A nanobody against an MmcQ/YjbR family protein

The target is an MmcQ/YjbR family DNA-binding protein from Rhizobiaceae: MTHDEFAALALSLPGAVESAHFGTRDFRAPRIFATLPAPNRAALNFLPDQQALMGEVYGALFAAIPNKWGTRGWTHLHLKDCPHDVAESALTMAWKNVQPR

The starting binder is a nanobody, numbered sequentially along its chain: EVQLQASGGGLVQPGGSLRLSCAASGISFGFFATSWYRQAPGKQREVVATIWDDGTTDYQDSVEGRFTISRDMAKNTVYLQMNSLKPEDTAVYFCNAESLFNPELNYWGQGTQVTVSS

Folding the sequences together gives this model.
Amino acid sequence: MTHDEFAALALSLPGAVESAHFGTRDFRAPRIFATLPAPNRAALNFLPDQQALMGEVYGALFAAIPNKWGTRGWTHLHLKDCPHDVAESALTMAWKNVQPR
Amino acid sequence: EVQLQASGGGLVQPGGSLRLSCAASGISFGFFATSWYRQAPGKQREVVATIWDDGTTDYQDSVEGRFTISRDMAKNTVYLQMNSLKPEDTAVYFCNAESLFNPELNYWGQGTQVTVSS
Repeated sequence: MTHDEFAALALSLPGAVESAHFGTRDFRAPRIFATLPAPNRAALNFLPDQQALMGEVYGALFAAIPNKWGTRGWTHLHLKDCPHDVAESALTMAWKNVQPR
Repeated sequence: EVQLQASGGGLVQPGGSLRLSCAASGISFGFFATSWYRQAPGKQREVVATIWDDGTTDYQDSVEGRFTISRDMAKNTVYLQMNSLKPEDTAVYFCNAESLFNPELNYWGQGTQVTVSS
């Protein structure tokens, strides 16, 4: 999956907008729910339980970011050979976490 | 260029207070997780307090209730208010900013010495 394909999925979600900070593309609705930090890697605003679940179900496609953000639930998605339905489901999950209550 | 300037350390008696400041240039704290770390001689550097991009805070158990991390977005400065200081708090204190957008963007300030002694 390319960055542009990932971005198209992210921007299909209600209220999603793209910006860039420090040369990295990010997606907000209204808070940041996803970023593209590297060519083969996206980052998703998961809760810790969601991080654990997605790592269990999809294995090596998902991994906690190895820093303070990962401890809070933020999770890398490996984009190479990532199915569109997996990315869409993951993006929807992250998007829901940043919705106003 | 990103710079973090930590200040406010010093010598204080047990039970005393200090306020550390970490002033930033080249970044906005609203896009970073900002933390105070400390390192005592012969020990590993450890996280003391974190203020997240959304303003929520986390504390190490040993300082919770005594230390308060806060920020002033207008001054682009993060503070650590340290109350009820103990000799065990003696360490070099460092501020750190860690980018959400790119985990390779990780910045450290120079240390400021805190000494708690009779």

On one side of the site, the target's helical Lys68, Trp69 and Arg72 meet all three of the binder's CDR loops. On the other, the target's His21, Thr24, Asp26 and Thr35, on strands, join its loop residues Phe22 and Ile32 around Phe101 of the binder's CDR3. Every structure and binding effect we discuss comes from computation rather than a laboratory test.

1. The first candidate, p.Pro103Leu with p.Leu105Met, gives a predicted gain in affinity. In CDR3, Pro103 only grazes the target, whereas leucine reaches its Pro66, plausibly a good nonpolar match. Met105 keeps the contact with target Phe22, and binder Asp54 gains a salt bridge to target Arg31. We keep both substitutions.

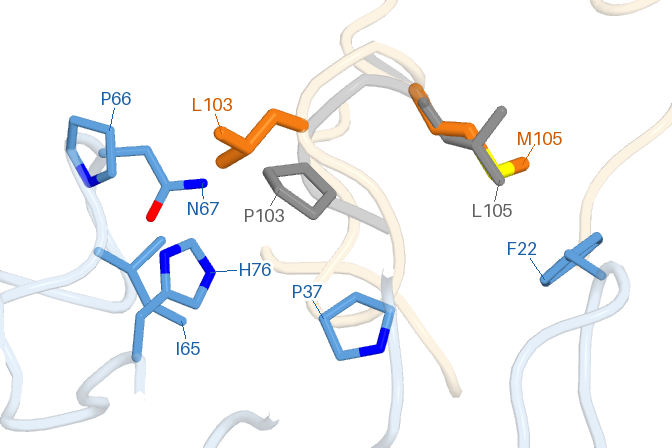
Here are p.Pro103Leu and p.Leu105Met near target Phe22 and Pro66, with old side chains gray, new ones orange and target residues blue. The close-ups each come from a single predicted structure, whose polar contacts are dashed; only those that persist from model to model count as bonds in the text.

2. Together, p.Phe101Leu and p.Leu103Thr make predicted binding weaker. Leu101 forms a backbone hydrogen bond to target Thr24 but loses the ring's contacts with Phe22, Ile32 and Thr35, while Thr103 lets go of Pro66. Reduced nonpolar contact at either position could be responsible, and we keep neither.

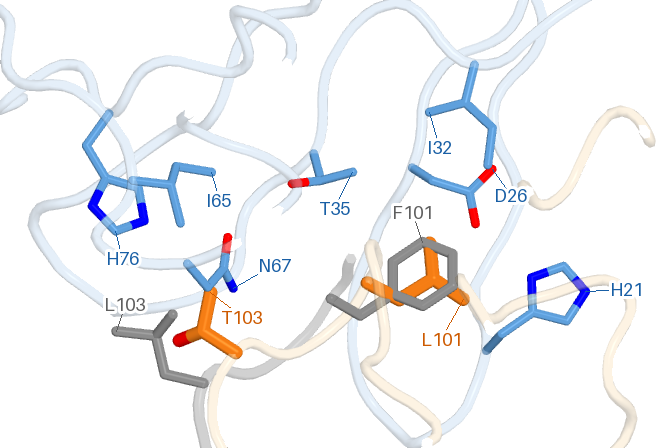
We see p.Phe101Leu and p.Leu103Thr with target His21, Ile32, Thr35 and Ile65.

3. In terms of modelled binding, p.Ser35Asp with p.Trp52Gln is a large step backward. In CDR1, Asp35 turns a hydrogen bond with target Lys68 into a salt bridge. In CDR2, however, Gln52 retains only Arg72 of tryptophan's partners, losing Lys68 and Trp69, and binder Thr56 loses its hydrogen bond to Arg72. A charge pair apparently cannot replace the ring, and may itself be costly to bury.

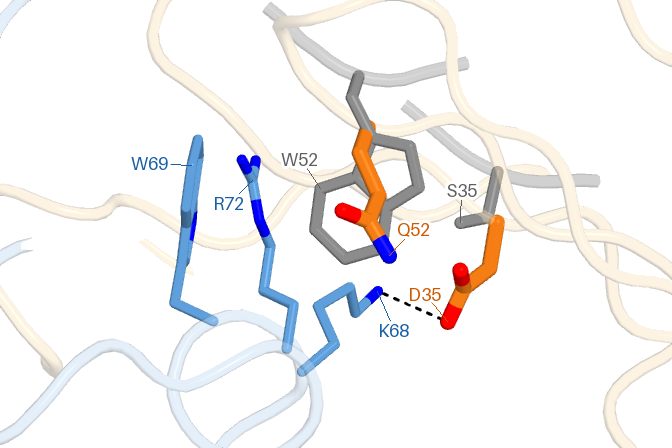
This view shows p.Ser35Asp and p.Trp52Gln beside target Lys68, Trp69 and Arg72.

4. Next, p.Asp53Ser with p.Leu103His is a predicted regression from the best design so far. Ser53, in CDR2, still lies against target Trp69, but the more polar His103 trades Pro66 for Ile65. The binder's salt bridge to Arg31 also disappears, so either change might matter.

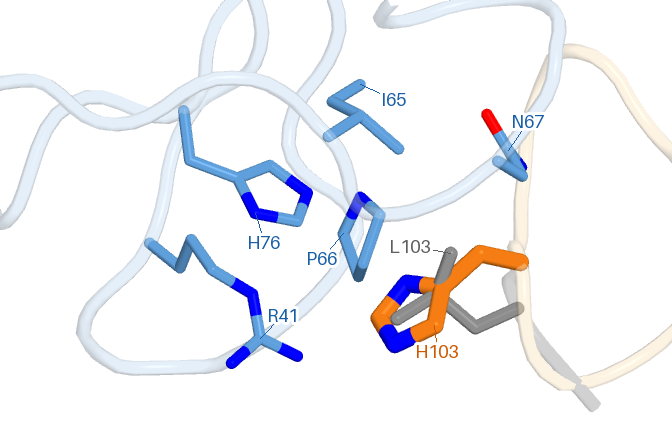
Here p.Leu103His appears with target Ile65, Pro66 and His76.

5. Relative to the best design so far, p.Trp52Phe, p.Thr56Tyr and p.Asn102Ser greatly strengthen the predicted association. The smaller Phe52 still covers target Lys68, Trp69 and Arg72. Tyr56 replaces a hydrogen bond to Arg72 with packing, which suits an aromatic ring beside arginine's flat, charged end. Position 102 has no lasting contact either way.

Around target Lys68, binder Tyr37 takes over hydrogen bonding from Ser35, and Thr50 makes contact. Binder Phe31 reaches target Ile32, although the Asp53–Trp69 packing and the Arg31 salt bridge go. A better fit around the helix may explain the gain, and all three substitutions go forward.

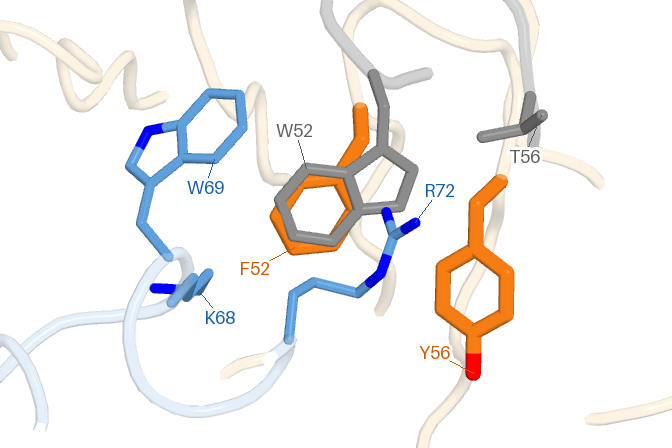
We see p.Trp52Phe and p.Thr56Tyr beside target Lys68, Trp69 and Arg72.

6. The pair p.Asp53Met and p.Leu100Phe probably impairs binding severely, by the model's account. Beforehand, Asp53 brushes target Trp69, and Leu100 in CDR3 rests against Trp69 and Trp74. Afterward, the binder cannot be placed reliably. Crowding by the tryptophans is conceivable, but we have no trustworthy contacts to check.

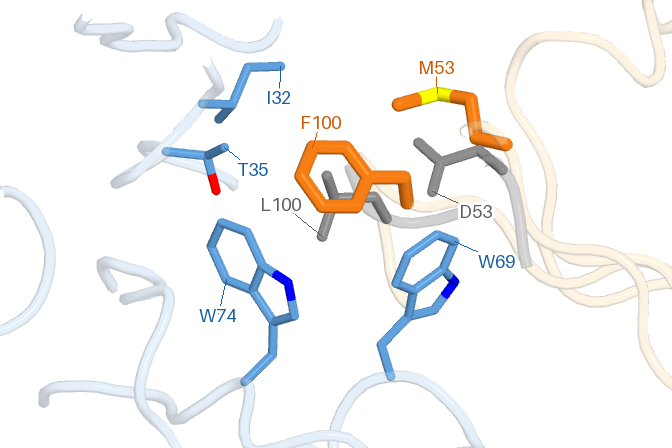
This view shows p.Asp53Met and p.Leu100Phe with target Trp69 and Trp74.

7. The candidate with p.Phe52Trp, p.Leu103Pro and p.Met105Leu gives a large predicted loss of affinity. Trp52 and Leu105 keep their positions' partners, but Pro103 abandons target Pro66. Target Lys68 returns to binder Ser35, leaving Tyr37 and Thr50. This suggests that the earlier gains owe something to these positions, without separating their shares.

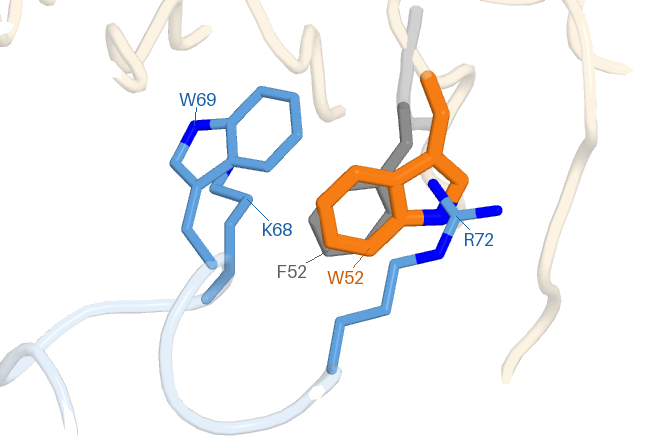
Here p.Phe52Trp appears with target Lys68, Trp69 and Arg72.

8. In CDR1, p.Gly30Thr and p.Thr34Val make predicted binding stronger. Neither position holds a steady target contact before or after, so contacts do not explain it. Threonine may restrict the loop's flexibility, and valine may improve internal packing. Both join the best design so far.

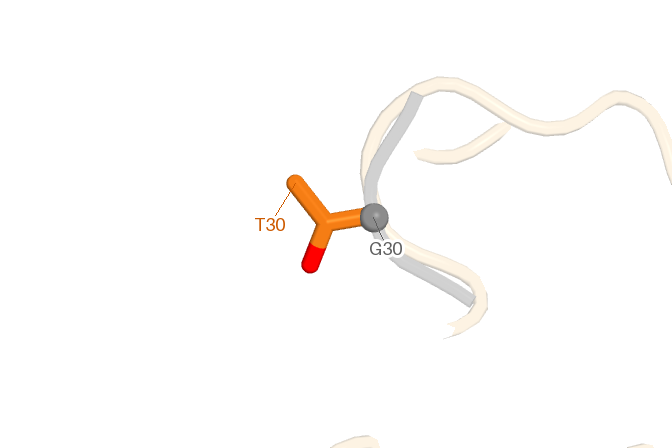
We see p.Gly30Thr, with no target residue near enough to draw.

9. For modelled binding, p.Phe52Trp with p.Phe101Tyr is a long step backward. Tyr101 adds hydrogen bonds to target Asp26 and Arg28 and touches Phe22, but loses the backbone bond that Phe101 now makes to Thr24. Trp52 keeps the same partners, yet Lys68 again loses binder Tyr37, bonding instead to Ser35 and Asn96. The larger ring may disturb the fit around that lysine.

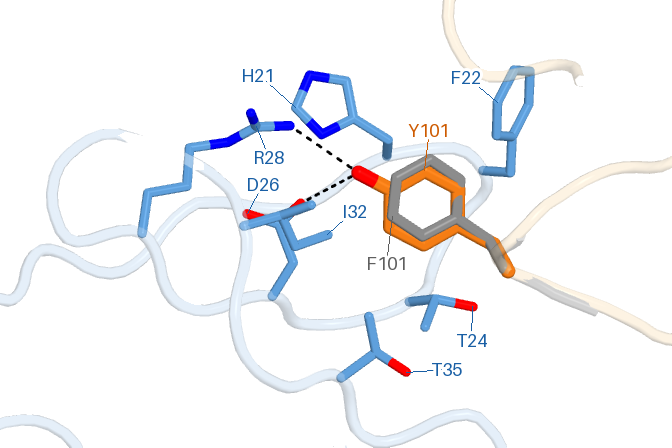
This view shows p.Phe101Tyr among target Thr24, Asp26 and Arg28.

10. With p.Ala33Ser and p.Leu103Ala, we get a large predicted regression. Ser33, in CDR1, keeps target Trp69 but loses Lys68. Ala103 reaches neither Pro66 nor His76, both now touched by leucine, and binder Glu98 leaves target Asn67. Adding polarity at one position and shortening the other plausibly both cost packing.

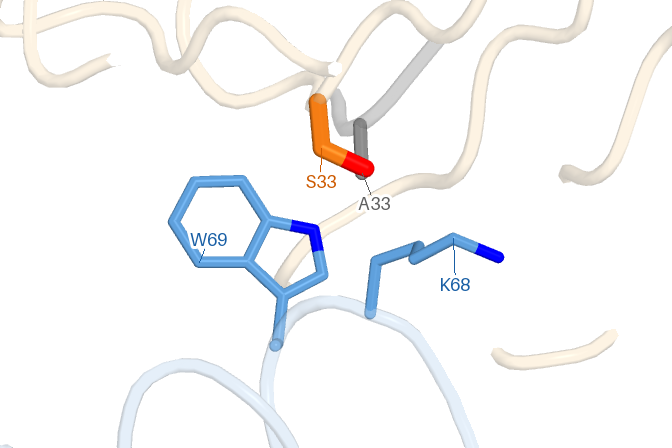
Here p.Ala33Ser appears beside target Lys68 and Trp69.

11. Against the best design so far, p.Asp53Asn and p.Phe101Tyr weaken the predicted association. Asn53 sits more firmly on target Trp69. Tyr101 hydrogen-bonds to His21 and Asp26 but gives up Ile32 and the backbone bond to Thr24; its hydroxyl may pull the ring out of position. The loss is smaller than in candidate 9, consistent with an extra penalty for Trp52 there.

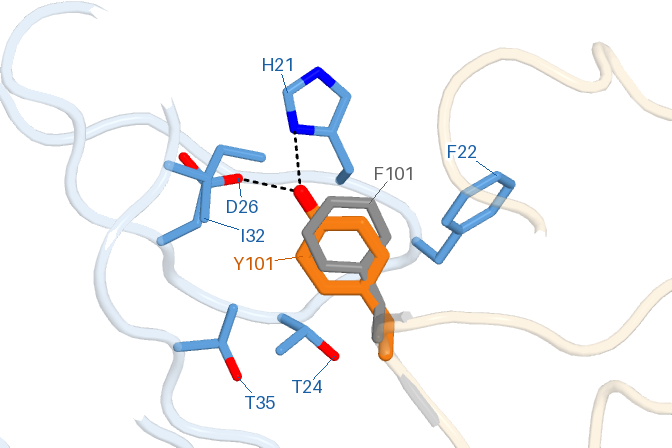
We see p.Phe101Tyr with target His21, Thr24, Asp26 and Ile32.

12. The combination p.Ser35Gly, p.Phe52Ser and p.Phe101Leu probably impairs modelled binding greatly. Position 35 remains marginal to target Lys68. Ser52 keeps only Trp69, and Leu101 loses Asp26 and Ile32 while gaining Phe22. Removing both rings seems to outweigh new contacts elsewhere, including a restored salt bridge to target Arg31.

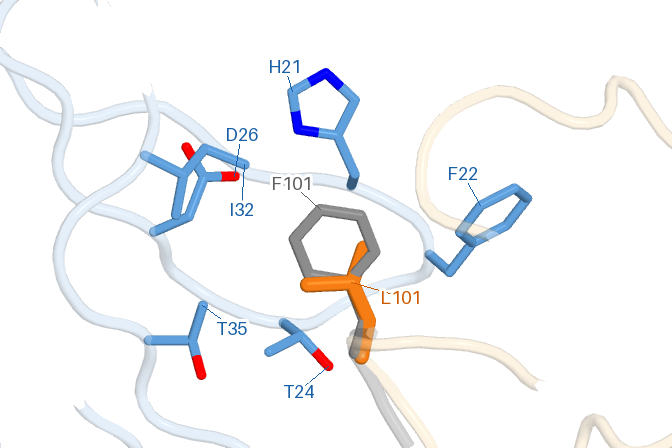
This view shows p.Phe101Leu among target Phe22, Asp26 and Ile32.

13. Introducing p.Phe32Ile and p.Ser35Glu brings a large predicted loss of affinity. Binder position 32 only skims target Trp69 either way. Glu35 forms a salt bridge to Lys68, but the binder's Tyr37 bond to that lysine and Glu98 contact with Asn67 vanish. As in candidate 3, the acid may be poorly accommodated, although Ile32 could also unsettle CDR1.

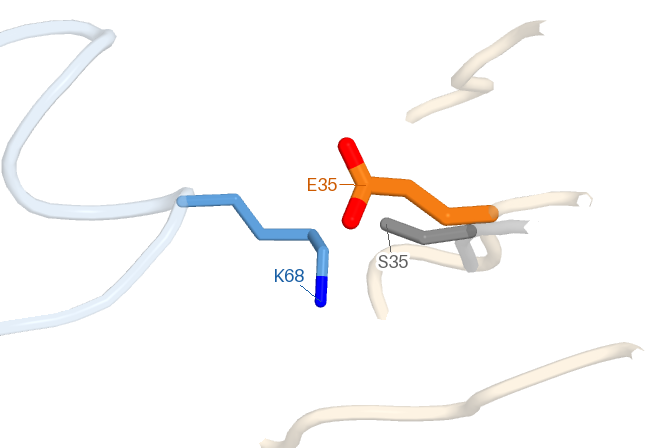
Here p.Ser35Glu appears beside target Lys68.

14. Together, p.Ala33Leu and p.Ser35Gly make predicted binding much weaker. Leu33 touches target Lys68 and Trp69, as alanine does, while Gly35 loses serine's faint contact with Lys68. Binder Phe52 also leaves that lysine, suggesting that leucine crowds its neighbour, though glycine's flexibility may contribute.

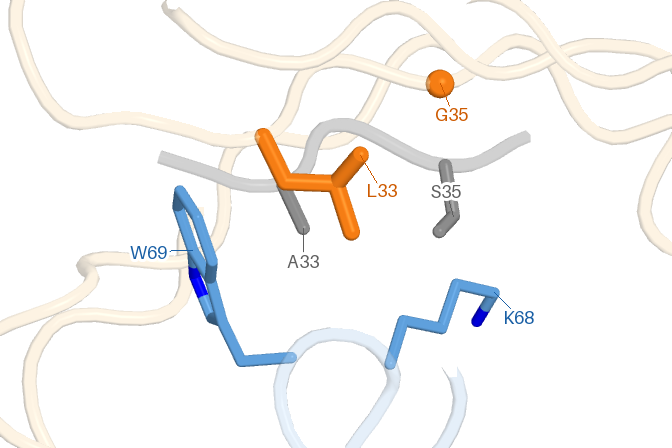
We see p.Ala33Leu and p.Ser35Gly with target Lys68 and Trp69.

15. In predicted binding, p.Phe101His, p.Leu103Thr and p.Met105Tyr fall far behind the best design so far. His101 hydrogen-bonds to target Asp26 but loses Ile32, Thr35 and the backbone bond to Thr24. Thr103 leaves Pro66 and His76, while Tyr105 stays on Phe22. Polar side chains again seem poor replacements for nonpolar packing.

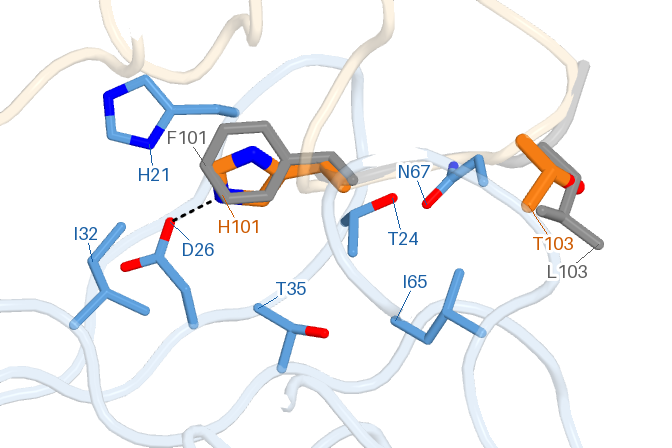
This view shows p.Phe101His and p.Leu103Thr with target Asp26, Ile32, Thr35 and Ile65.

16. The candidate with p.Phe52Tyr, p.Leu100Tyr and p.Phe101Trp is a large predicted regression. Tyr52 loses target Lys68. Tyr100 keeps both tryptophans and spreads to His21, Ile32 and Thr35, while Trp101 loses Asp26, Ile32, Thr35 and its backbone bond to Thr24. The enlarged CDR3 residues may be competing for the same space.

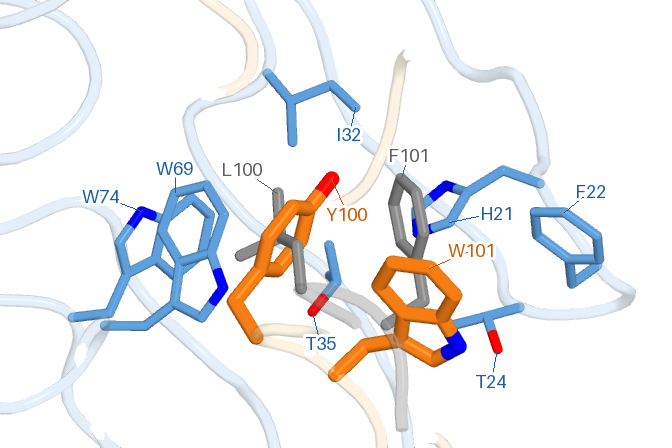
Here p.Leu100Tyr and p.Phe101Trp appear with target His21, Ile32, Thr35 and Trp74.

Candidate 8 is the best overall, with a confidently modelled interface and much stronger predicted binding than the start. It carries p.Gly30Thr, p.Thr34Val, p.Trp52Phe, p.Thr56Tyr, p.Asn102Ser, p.Pro103Leu and p.Leu105Met.

Its sequence is: EVQLQASGGGLVQPGGSLRLSCAASGISFTFFAVSWYRQAPGKQREVVATIFDDGYTDYQDSVEGRFTISRDMAKNTVYLQMNSLKPEDTAVYFCNAESLFSLEMNYWGQGTQVTVSS

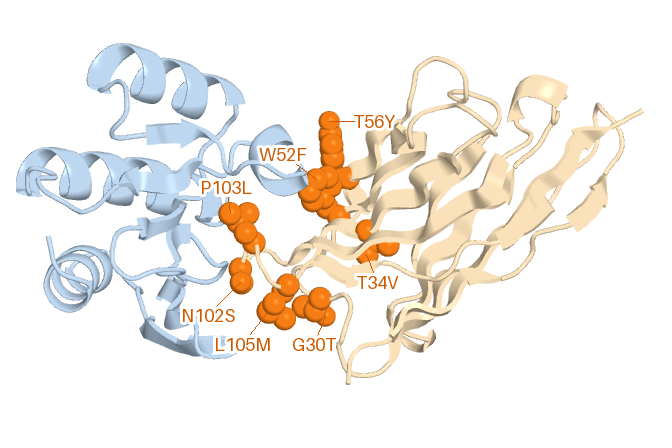
The final complex shows the target in pale blue, the binder in pale orange and side chains changed from the start as orange spheres.

So what does this target want? Substitutions always come in groups here, so individual preferences are inferences. At the target's helix, the predictions favor binder Phe52 across Lys68, Trp69 and Arg72, a small Ala33 alongside, and Tyr56 and Asp54 offering Arg72 a ring and a negative charge. Binder Tyr37 hydrogen-bonds to Lys68, while Glu98 bonds to the helix backbone.

In CDR3, they favor nonpolar side chains of the right size: Leu100 on target Trp69 and Trp74, Phe101 across the strands and Ile32, Leu103 on Pro66 and His76, and Met105 on Phe22. Away from the interface, they favor Thr30 with Val34.

They disfavor designs with an acid at binder position 35, extra bulk at 33 or 100, a shorter or polar residue at 103, or a replacement for phenylalanine at 52 or 101. On this surface, an added hydrogen bond or salt bridge does not appear to repay lost packing.